User: The target is an NAD(FAD)-dependent dehydrogenase from Bacillota.

Target sequence: MTQRQLTCIGCPMGCQLTATIENGVVTAVTGNTCKRGDSYARKECVAPARTVTGTVRCIGGLTPVVSVRTEGEVPKEKVFDVAHALNTALAHLPIAAGDVVIPDVCGTGVNVIATKSAK

Starting minibinder: GNSKREEFEIEKDGITYYIEVEEYDDYVEVNIETSDGREIEIKMSDYSFEEIVSMFKKNAKSFEIEFDEKYGVAIIYFPNFDITFNARLIR

Folding the sequences together gives this model.
Amino acid sequence: MTQRQLTCIGCPMGCQLTATIENGVVTAVTGNTCKRGDSYARKECVAPARTVTGTVRCIGGLTPVVSVRTEGEVPKEKVFDVAHALNTALAHLPIAAGDVVIPDVCGTGVNVIATKSAK
Amino acid sequence: GNSKREEFEIEKDGITYYIEVEEYDDYVEVNIETSDGREIEIKMSDYSFEEIVSMFKKNAKSFEIEFDEKYGVAIIYFPNFDITFNARLIR
Repeated sequence: MTQRQLTCIGCPMGCQLTATIENGVVTAVTGNTCKRGDSYARKECVAPARTVTGTVRCIGGLTPVVSVRTEGEVPKEKVFDVAHALNTALAHLPIAAGDVVIPDVCGTGVNVIATKSAK
Repeated sequence: GNSKREEFEIEKDGITYYIEVEEYDDYVEVNIETSDGREIEIKMSDYSFEEIVSMFKKNAKSFEIEFDEKYGVAIIYFPNFDITFNARLIR
């Protein structure tokens, strides 16, 4: 039995959570005031994942970068690979919000999409 | 237009972060120098100057920076927002 302390990010209260882990499974969560804290603790202890945001260099228009994010979450262990992909990618303007800038980034099954238009 | 610029320091886990935030037409640039000799550049275009300054100041005890020197990459994680930013490692 292992316990892990977490600060909830699911609401403005920032509840201090305690998750109980047995055999790689969360068996209990305490300290949450809402279901978001429970769900957050269970996910973070077993399968941590992250949304990555940033900018990608672009050419052919009026701006030097386009704002992007991963369309969904990527495994935490892939975050550096994804960040590297963003730093090395080149987008051609114009770009519309929602356009895929990098499909299936780093083999995660997750696309990198533009968060706003760039021209 | 008027560009905005602010410099401040954050001390965390024995390292001093010298942070400069500067507004440009299409993005906000954050430059971070650390007391242990690192320099990081971040470009952010989905956040205002004021939001970015607030992110660093409000998360001064909790943000995490990790480096991959092989690829010249850094990442900055703000746990209170569950947001990870890609960054360029200058040195």

Model: Every structure and binding effect discussed here is computed, not measured.

User: Is the Asp26Tyr/Ile75Tyr candidate predicted to strengthen or weaken binding?

Model: It is predicted to strengthen it greatly, and becomes the template for further replacements. In a binder loop, Asp26 touches and hydrogen-bonds to target Thr63; Tyr26 gives up that bond but spreads across target Leu62, Thr63 and Pro64. On the binder's sixth strand, Tyr75 meets target Val79 and Phe80, as isoleucine does. The rings may bury more nonpolar surface, though neither replacement can be credited alone.

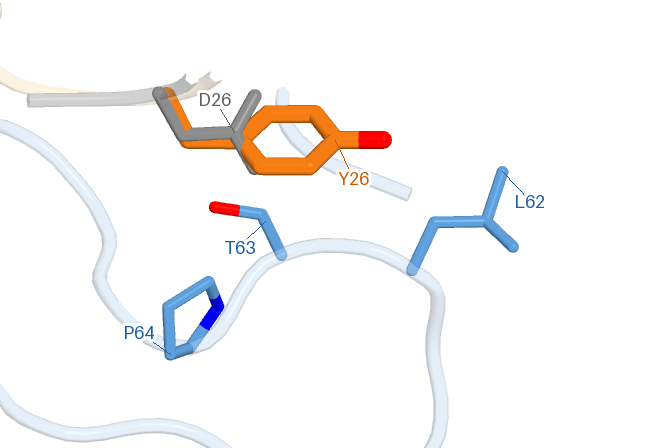
Asp26Tyr beside target Leu62, Thr63 and Pro64, with the old side chain gray, the new one orange and target residues blue. Dashes in these pictures mark polar contacts in a single prediction; the text counts only contacts that most of the models share.

User: What does Asp82Asn/Asn86Asp do to predicted affinity?

Model: It lowers it sharply, so the template stays. On the binder's seventh strand, Asn82 turns a like-charge encounter with target Glu73 into a hydrogen bond. Further along, Asp86 keeps its backbone pairing with target Thr53 but loses hydrogen bonds to target Thr55 and Asn87. Placing a charge against nonpolar target Ala83 and Leu86 may be the main cost, although the replacements are not separated.

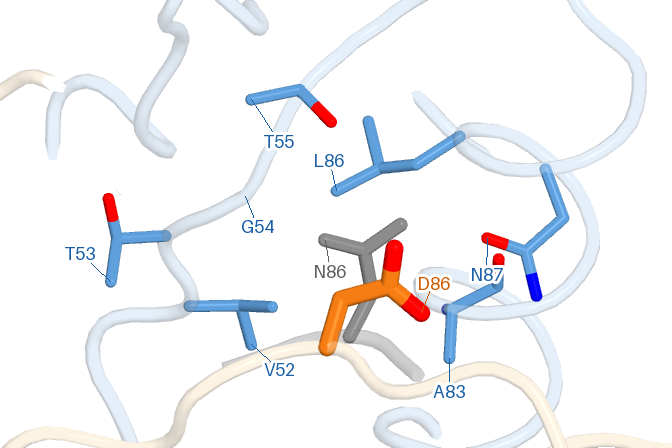
Asn86Asp among target Thr53, Thr55, Ala83, Leu86 and Asn87.

User: Is Lys43Glu/Ser45His expected to bring a gain in affinity?

Model: No, predicted affinity falls steeply, and the pair is dropped. Lys43, on the binder's fourth strand, rests on target Thr55 and makes a backbone hydrogen bond with it, whereas Glu43 hardly reaches it. Binder loop residue His45 keeps serine's backbone bond to target Lys116 and presses against target Thr55 and Ser67. The binder shifts, and its Tyr26 loses all its packing. Either the reversed charge or the added bulk could be responsible.

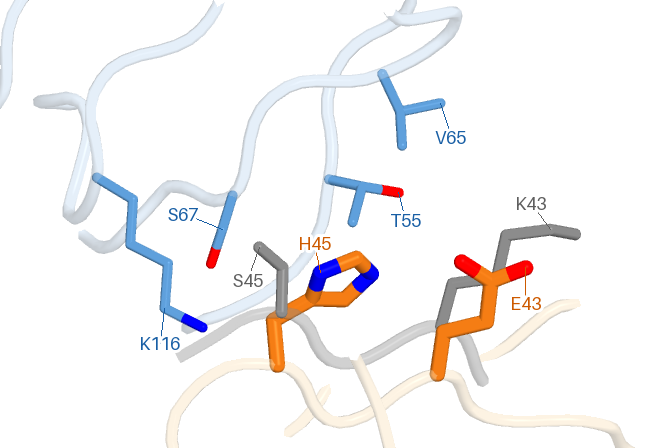
Lys43Glu/Ser45His with target Thr55, Val65, Ser67 and Lys116.

User: Is modelled binding gained or reduced with Tyr77Phe?

Model: It is reduced, so tyrosine stays. Both rings, on the binder's sixth strand, lie against target Arg50. The hydroxyl may suit this polar neighbourhood, but no change in contacts explains the difference.

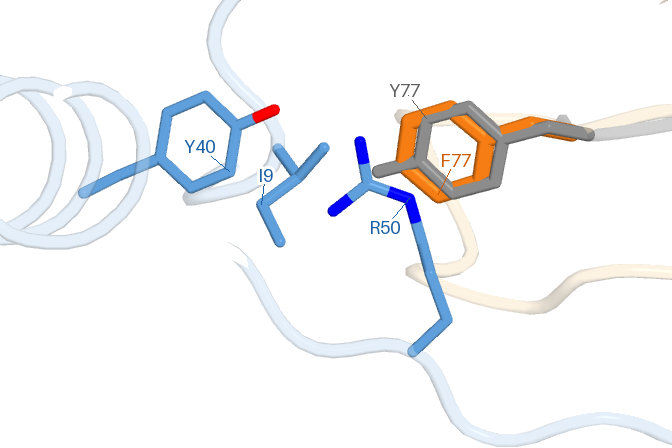
Tyr77Phe near target Ile9, Tyr40 and Arg50.

User: State how Ala87Gln alters the predicted interaction.

Model: The interaction is greatly diminished in the prediction, and the candidate is set aside. Binder Ala87, on the seventh strand, makes a backbone hydrogen bond to target Asn87. With glutamine, the binder cannot be placed reliably, so its new contacts are unknown. There may be too little room for a longer side chain.

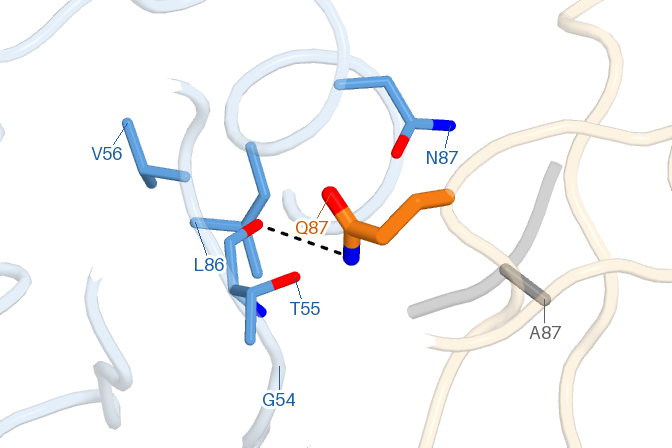
Ala87Gln with target Gly54, Thr55, Val56, Leu86 and Asn87.

User: Is Ser45Gly predicted to strengthen or weaken binding?

Model: It is predicted to strengthen it, and this candidate becomes the template. The binder loop's hydrogen bond to target Lys116 comes from the backbone, so it survives removal of the side chain. Elsewhere, binder Ile83 gains contact with target Thr51, while binder Tyr26 leaves target Leu62. Glycine's small size and flexibility may let the loop settle more comfortably.

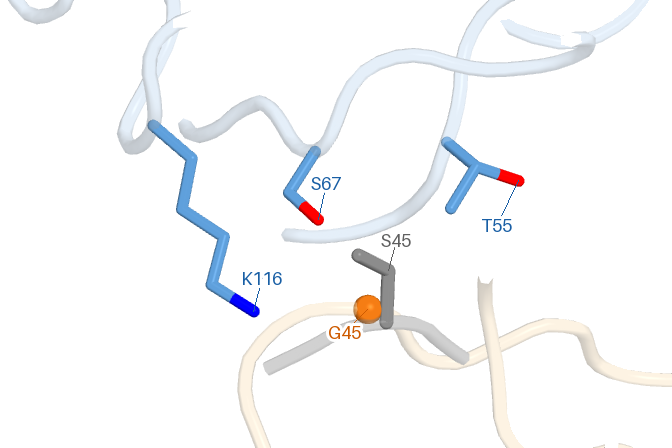
Ser45Gly beside target Thr55, Ser67 and Lys116.

User: What does Ala87Ile do to computed affinity?

Model: It lowers it greatly, so alanine remains. The backbone bond to target Asn87 gives way to a glancing contact. Binder Lys43 also loses its packing against target Thr55, and binder Ile83 against target Thr51 and Thr53. Since polar glutamine and nonpolar isoleucine both fare badly, size is the likelier problem.

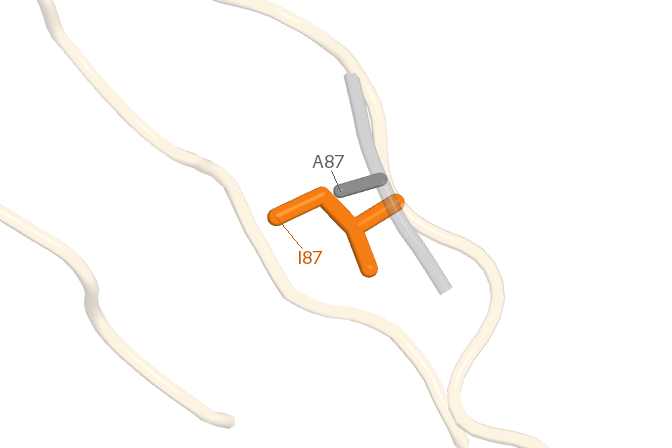
Ala87Ile, with no target residue near enough to be drawn.

User: Is Tyr77Asp predicted to be a gain-of-affinity replacement?

Model: No, it reduces predicted affinity and is not kept. Binder Asp77 still touches target Arg50 and adds salt bridges to it and target Lys76. However, binder Ile83 and Thr84 lose their packing along target residues 51 to 53, and binder Asp82 approaches the like-charged target Glu44. Salt bridges must compete with water, and these apparently do not repay the losses.

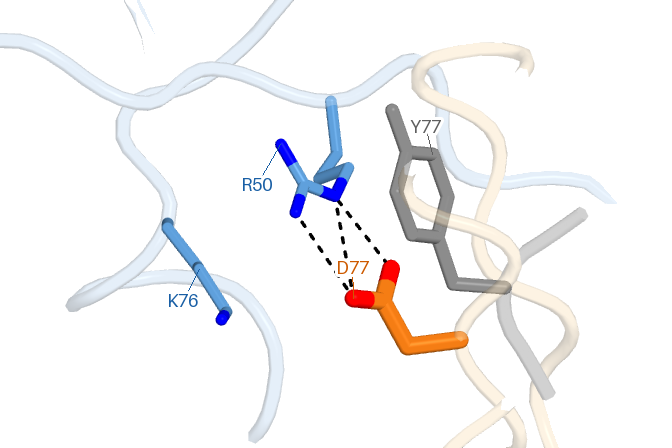
Tyr77Asp with target Arg50 and Lys76.

User: Is predicted binding gained or reduced with Val73Ile?

Model: It is reduced, and the template keeps valine. From the binder's sixth strand, Val73 sits against Ala83 and His84 of a target helix. Ile73 touches target Phe80 and His84 instead, suggesting that one extra carbon spoils the fit near target Ala83.

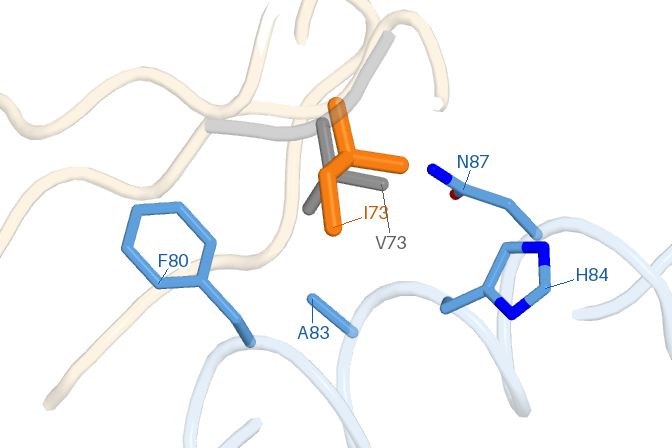
Val73Ile beside target Phe80, Ala83, His84 and Asn87.

User: How does Thr84Tyr/Asn86Glu alter the modelled interaction?

Model: It is severely diminished, so neither replacement is kept. In the template, binder Thr84 pairs backbone to backbone with target Thr51 and Thr53 and touches target Val52, while binder Asn86 also pairs with target Thr53. The candidate has no dependable placement. A bulky ring or a new charge could disrupt this strand pairing, but their effects cannot be told apart.

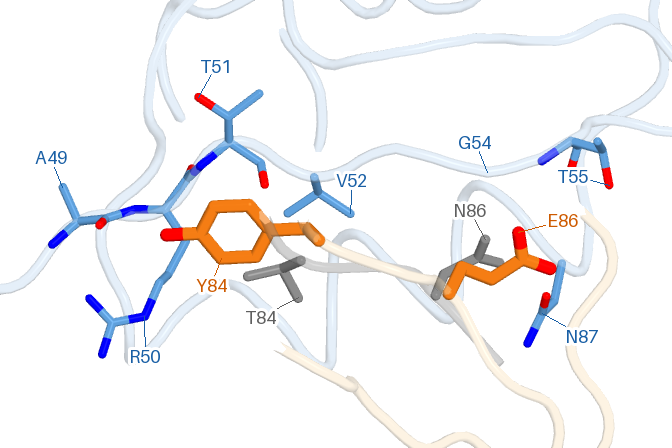
Thr84Tyr/Asn86Glu laid onto the template's pose, near target Arg50, Thr51, Val52, Thr55 and Asn87.

User: Is Ile83Asn expected to strengthen or weaken binding?

Model: It is expected to weaken it greatly, so isoleucine stays. On the binder's seventh strand, Ile83 lies across target Thr51 and Thr53. Asn83 exchanges that packing for a hydrogen bond to target Thr53. Threonine has a methyl group as well as a hydroxyl, and this patch seems to prefer nonpolar cover.

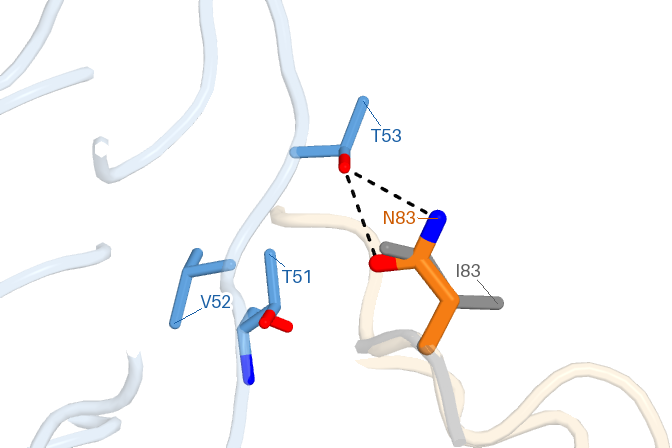
Ile83Asn alongside target Thr51, Val52 and Thr53.

User: What does Asn86Ala do to predicted affinity?

Model: It raises it, making this candidate the template. Binder Ala86 retains the backbone pairing with target Thr53 and the contact with target Ala83. It gives up asparagine's contact with target Leu86 and hydrogen bond to target Asn87, and binder Ala87 loses its own bond to that residue. Those bonds appear dispensable, perhaps because alanine fits without stripping water from a polar group. That would also fit the poor showing of the candidates with aspartate or glutamate here.

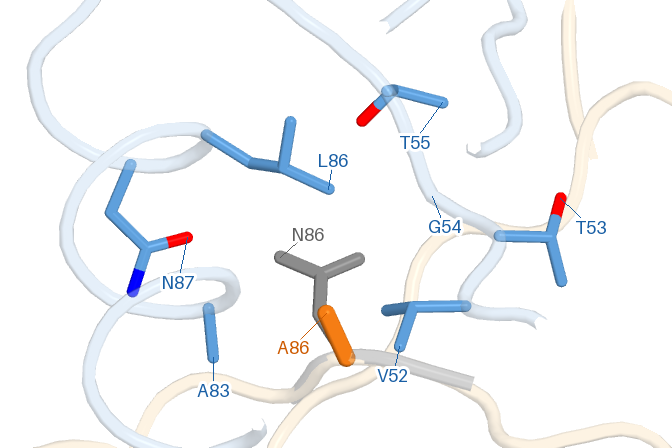
Asn86Ala among target Thr53, Ala83, Leu86 and Asn87.

User: Does Arg88Lys bring a computed gain in affinity?

Model: No, computed affinity is about the same, and the template stands. On the binder's seventh strand, Arg88 only grazes target Asn87. Lys88 makes fuller contact with it, while binder Pro79 loses touch with target Ile9, with no evident net benefit.

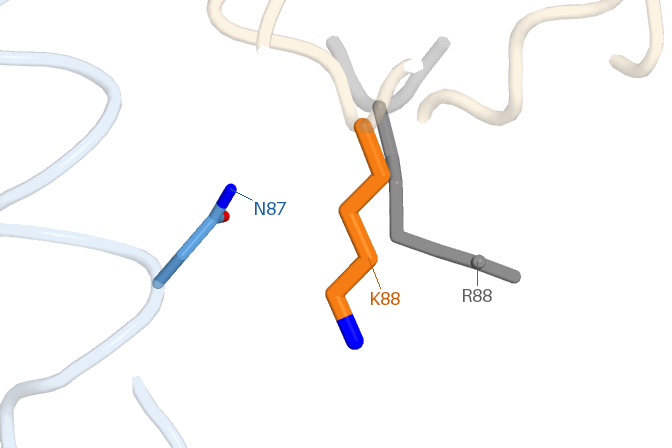
Arg88Lys next to target Asn87.

User: Is modelled binding gained or reduced with Tyr75Leu/Ile83Glu?

Model: It is reduced, and the pair is left behind. Binder Leu75 still meets target Val79 and Phe80, and binder Glu83 still meets target Thr51 and Thr53. Binder Ala87 regains its bond to target Asn87, and binder Asp82 is no longer close to target Glu73, but binder Glu66 and Pro79 lose target Phe80 and Ile9, respectively. Losing the ring or putting a charge on the threonine patch could each explain the decline.

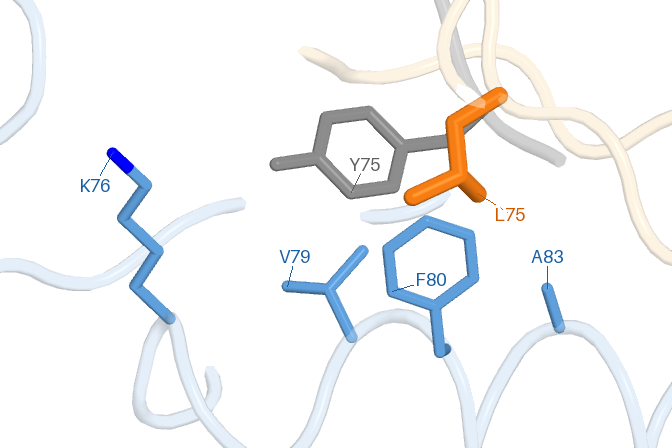
Tyr75Leu with target Lys76, Val79, Phe80 and Ala83.

User: State how Arg88Met alters the predicted interaction.

Model: It leaves it essentially unaltered, so arginine stays. Methionine, like arginine, merely brushes target Asn87. Together with the lysine candidate, this suggests that binder position 88 contributes little and needs no positive charge.

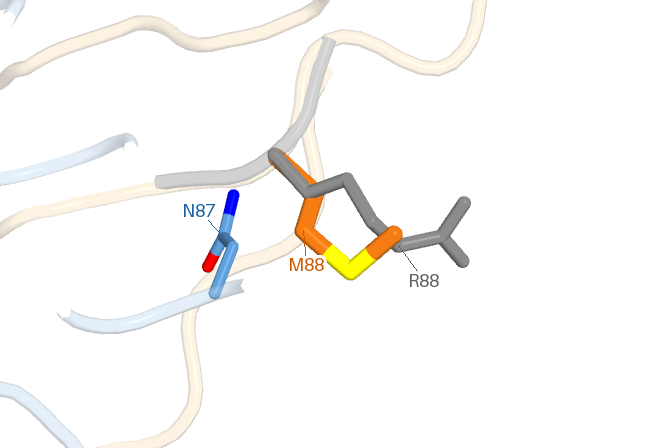
Arg88Met near target Asn87.

User: Is Ala74Leu predicted to strengthen or weaken binding?

Model: It is predicted to weaken it greatly, and is not adopted. At this position on the binder's sixth strand, both residues make only marginal contact with target Phe80 and Ala83, so the contacts offer no explanation. Leucine might crowd the binder's own fold.

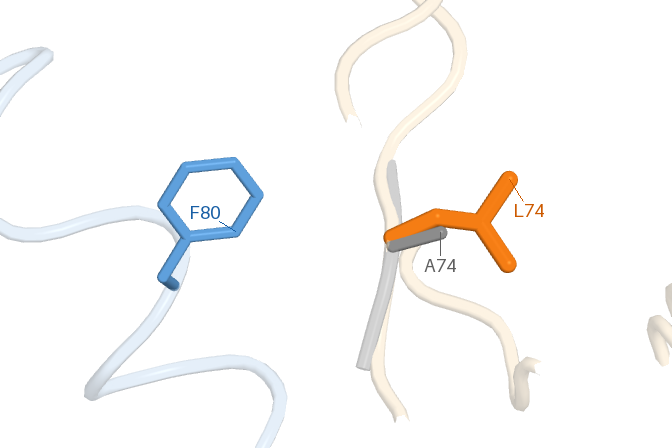
Ala74Leu near target Phe80.

User: What does Tyr26Phe do to expected affinity?

Model: Nothing meaningful; predicted affinity holds steady, and the template keeps tyrosine. Either ring rests on target Thr63 and Pro64, so the hydroxyl seems unnecessary here, unlike at binder position 77.

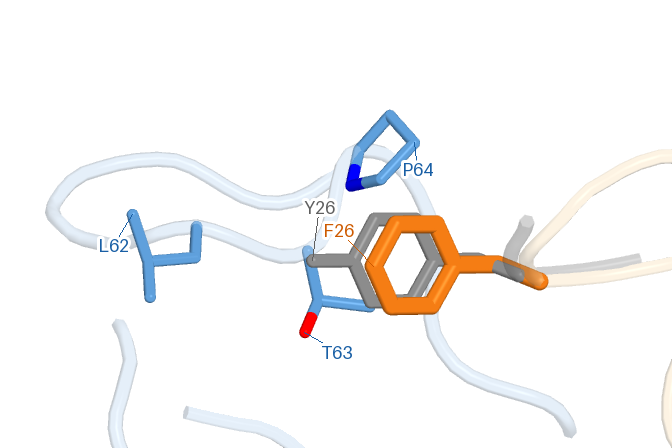
Tyr26Phe beside target Leu62, Thr63 and Pro64.

User: Which candidate is best overall?

Model: The one carrying Asp26Tyr/Ser45Gly/Ile75Tyr/Asn86Ala. It is predicted to bind far better than the starting design, with a confidently modelled interface.

Final sequence: GNSKREEFEIEKDGITYYIEVEEYDYYVEVNIETSDGREIEIKMGDYSFEEIVSMFKKNAKSFEIEFDEKYGVAYIYFPNFDITFAARLIR

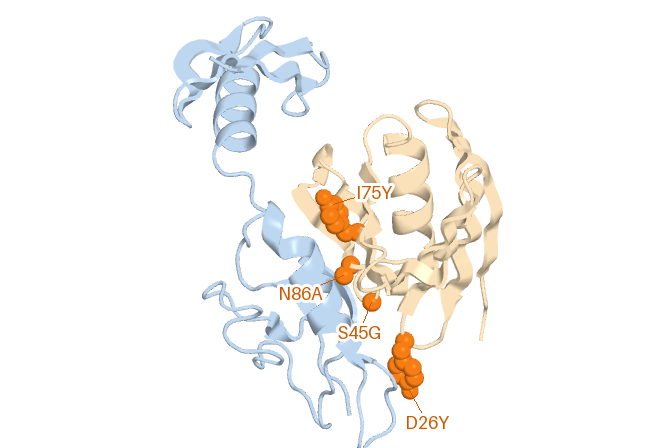
The whole final complex, with the target pale blue, the binder pale orange and side chains that differ from the start as orange spheres.

User: What does this target want from a binder?

Model: The predictions favor a binder strand whose positions 84 and 86 pair through the backbone with the target strand at Thr51 and Thr53. Along it, they favor nonpolar isoleucine at binder position 83 and small alanines at 86 and 87. Next door, binder Val73 and Tyr75 cover the target helix from Val79 to His84, and binder Tyr77 suits target Arg50 better than phenylalanine or aspartate does. In the binder's loops, glycine is favored at 45, and either tyrosine or phenylalanine serves at 26, although the benefit of a ring there is never separated from that of Tyr75. Binder position 88 is tolerant.

The predictions argue against larger side chains at binder positions 73, 74 and 87, and against a polar one at 83. On the weaker evidence of paired replacements, they also discourage acids at 43 and 86 and bulk at 45 and 84. Overall, they favor close fit along the paired strands over extra hydrogen bonds or salt bridges that come at its expense.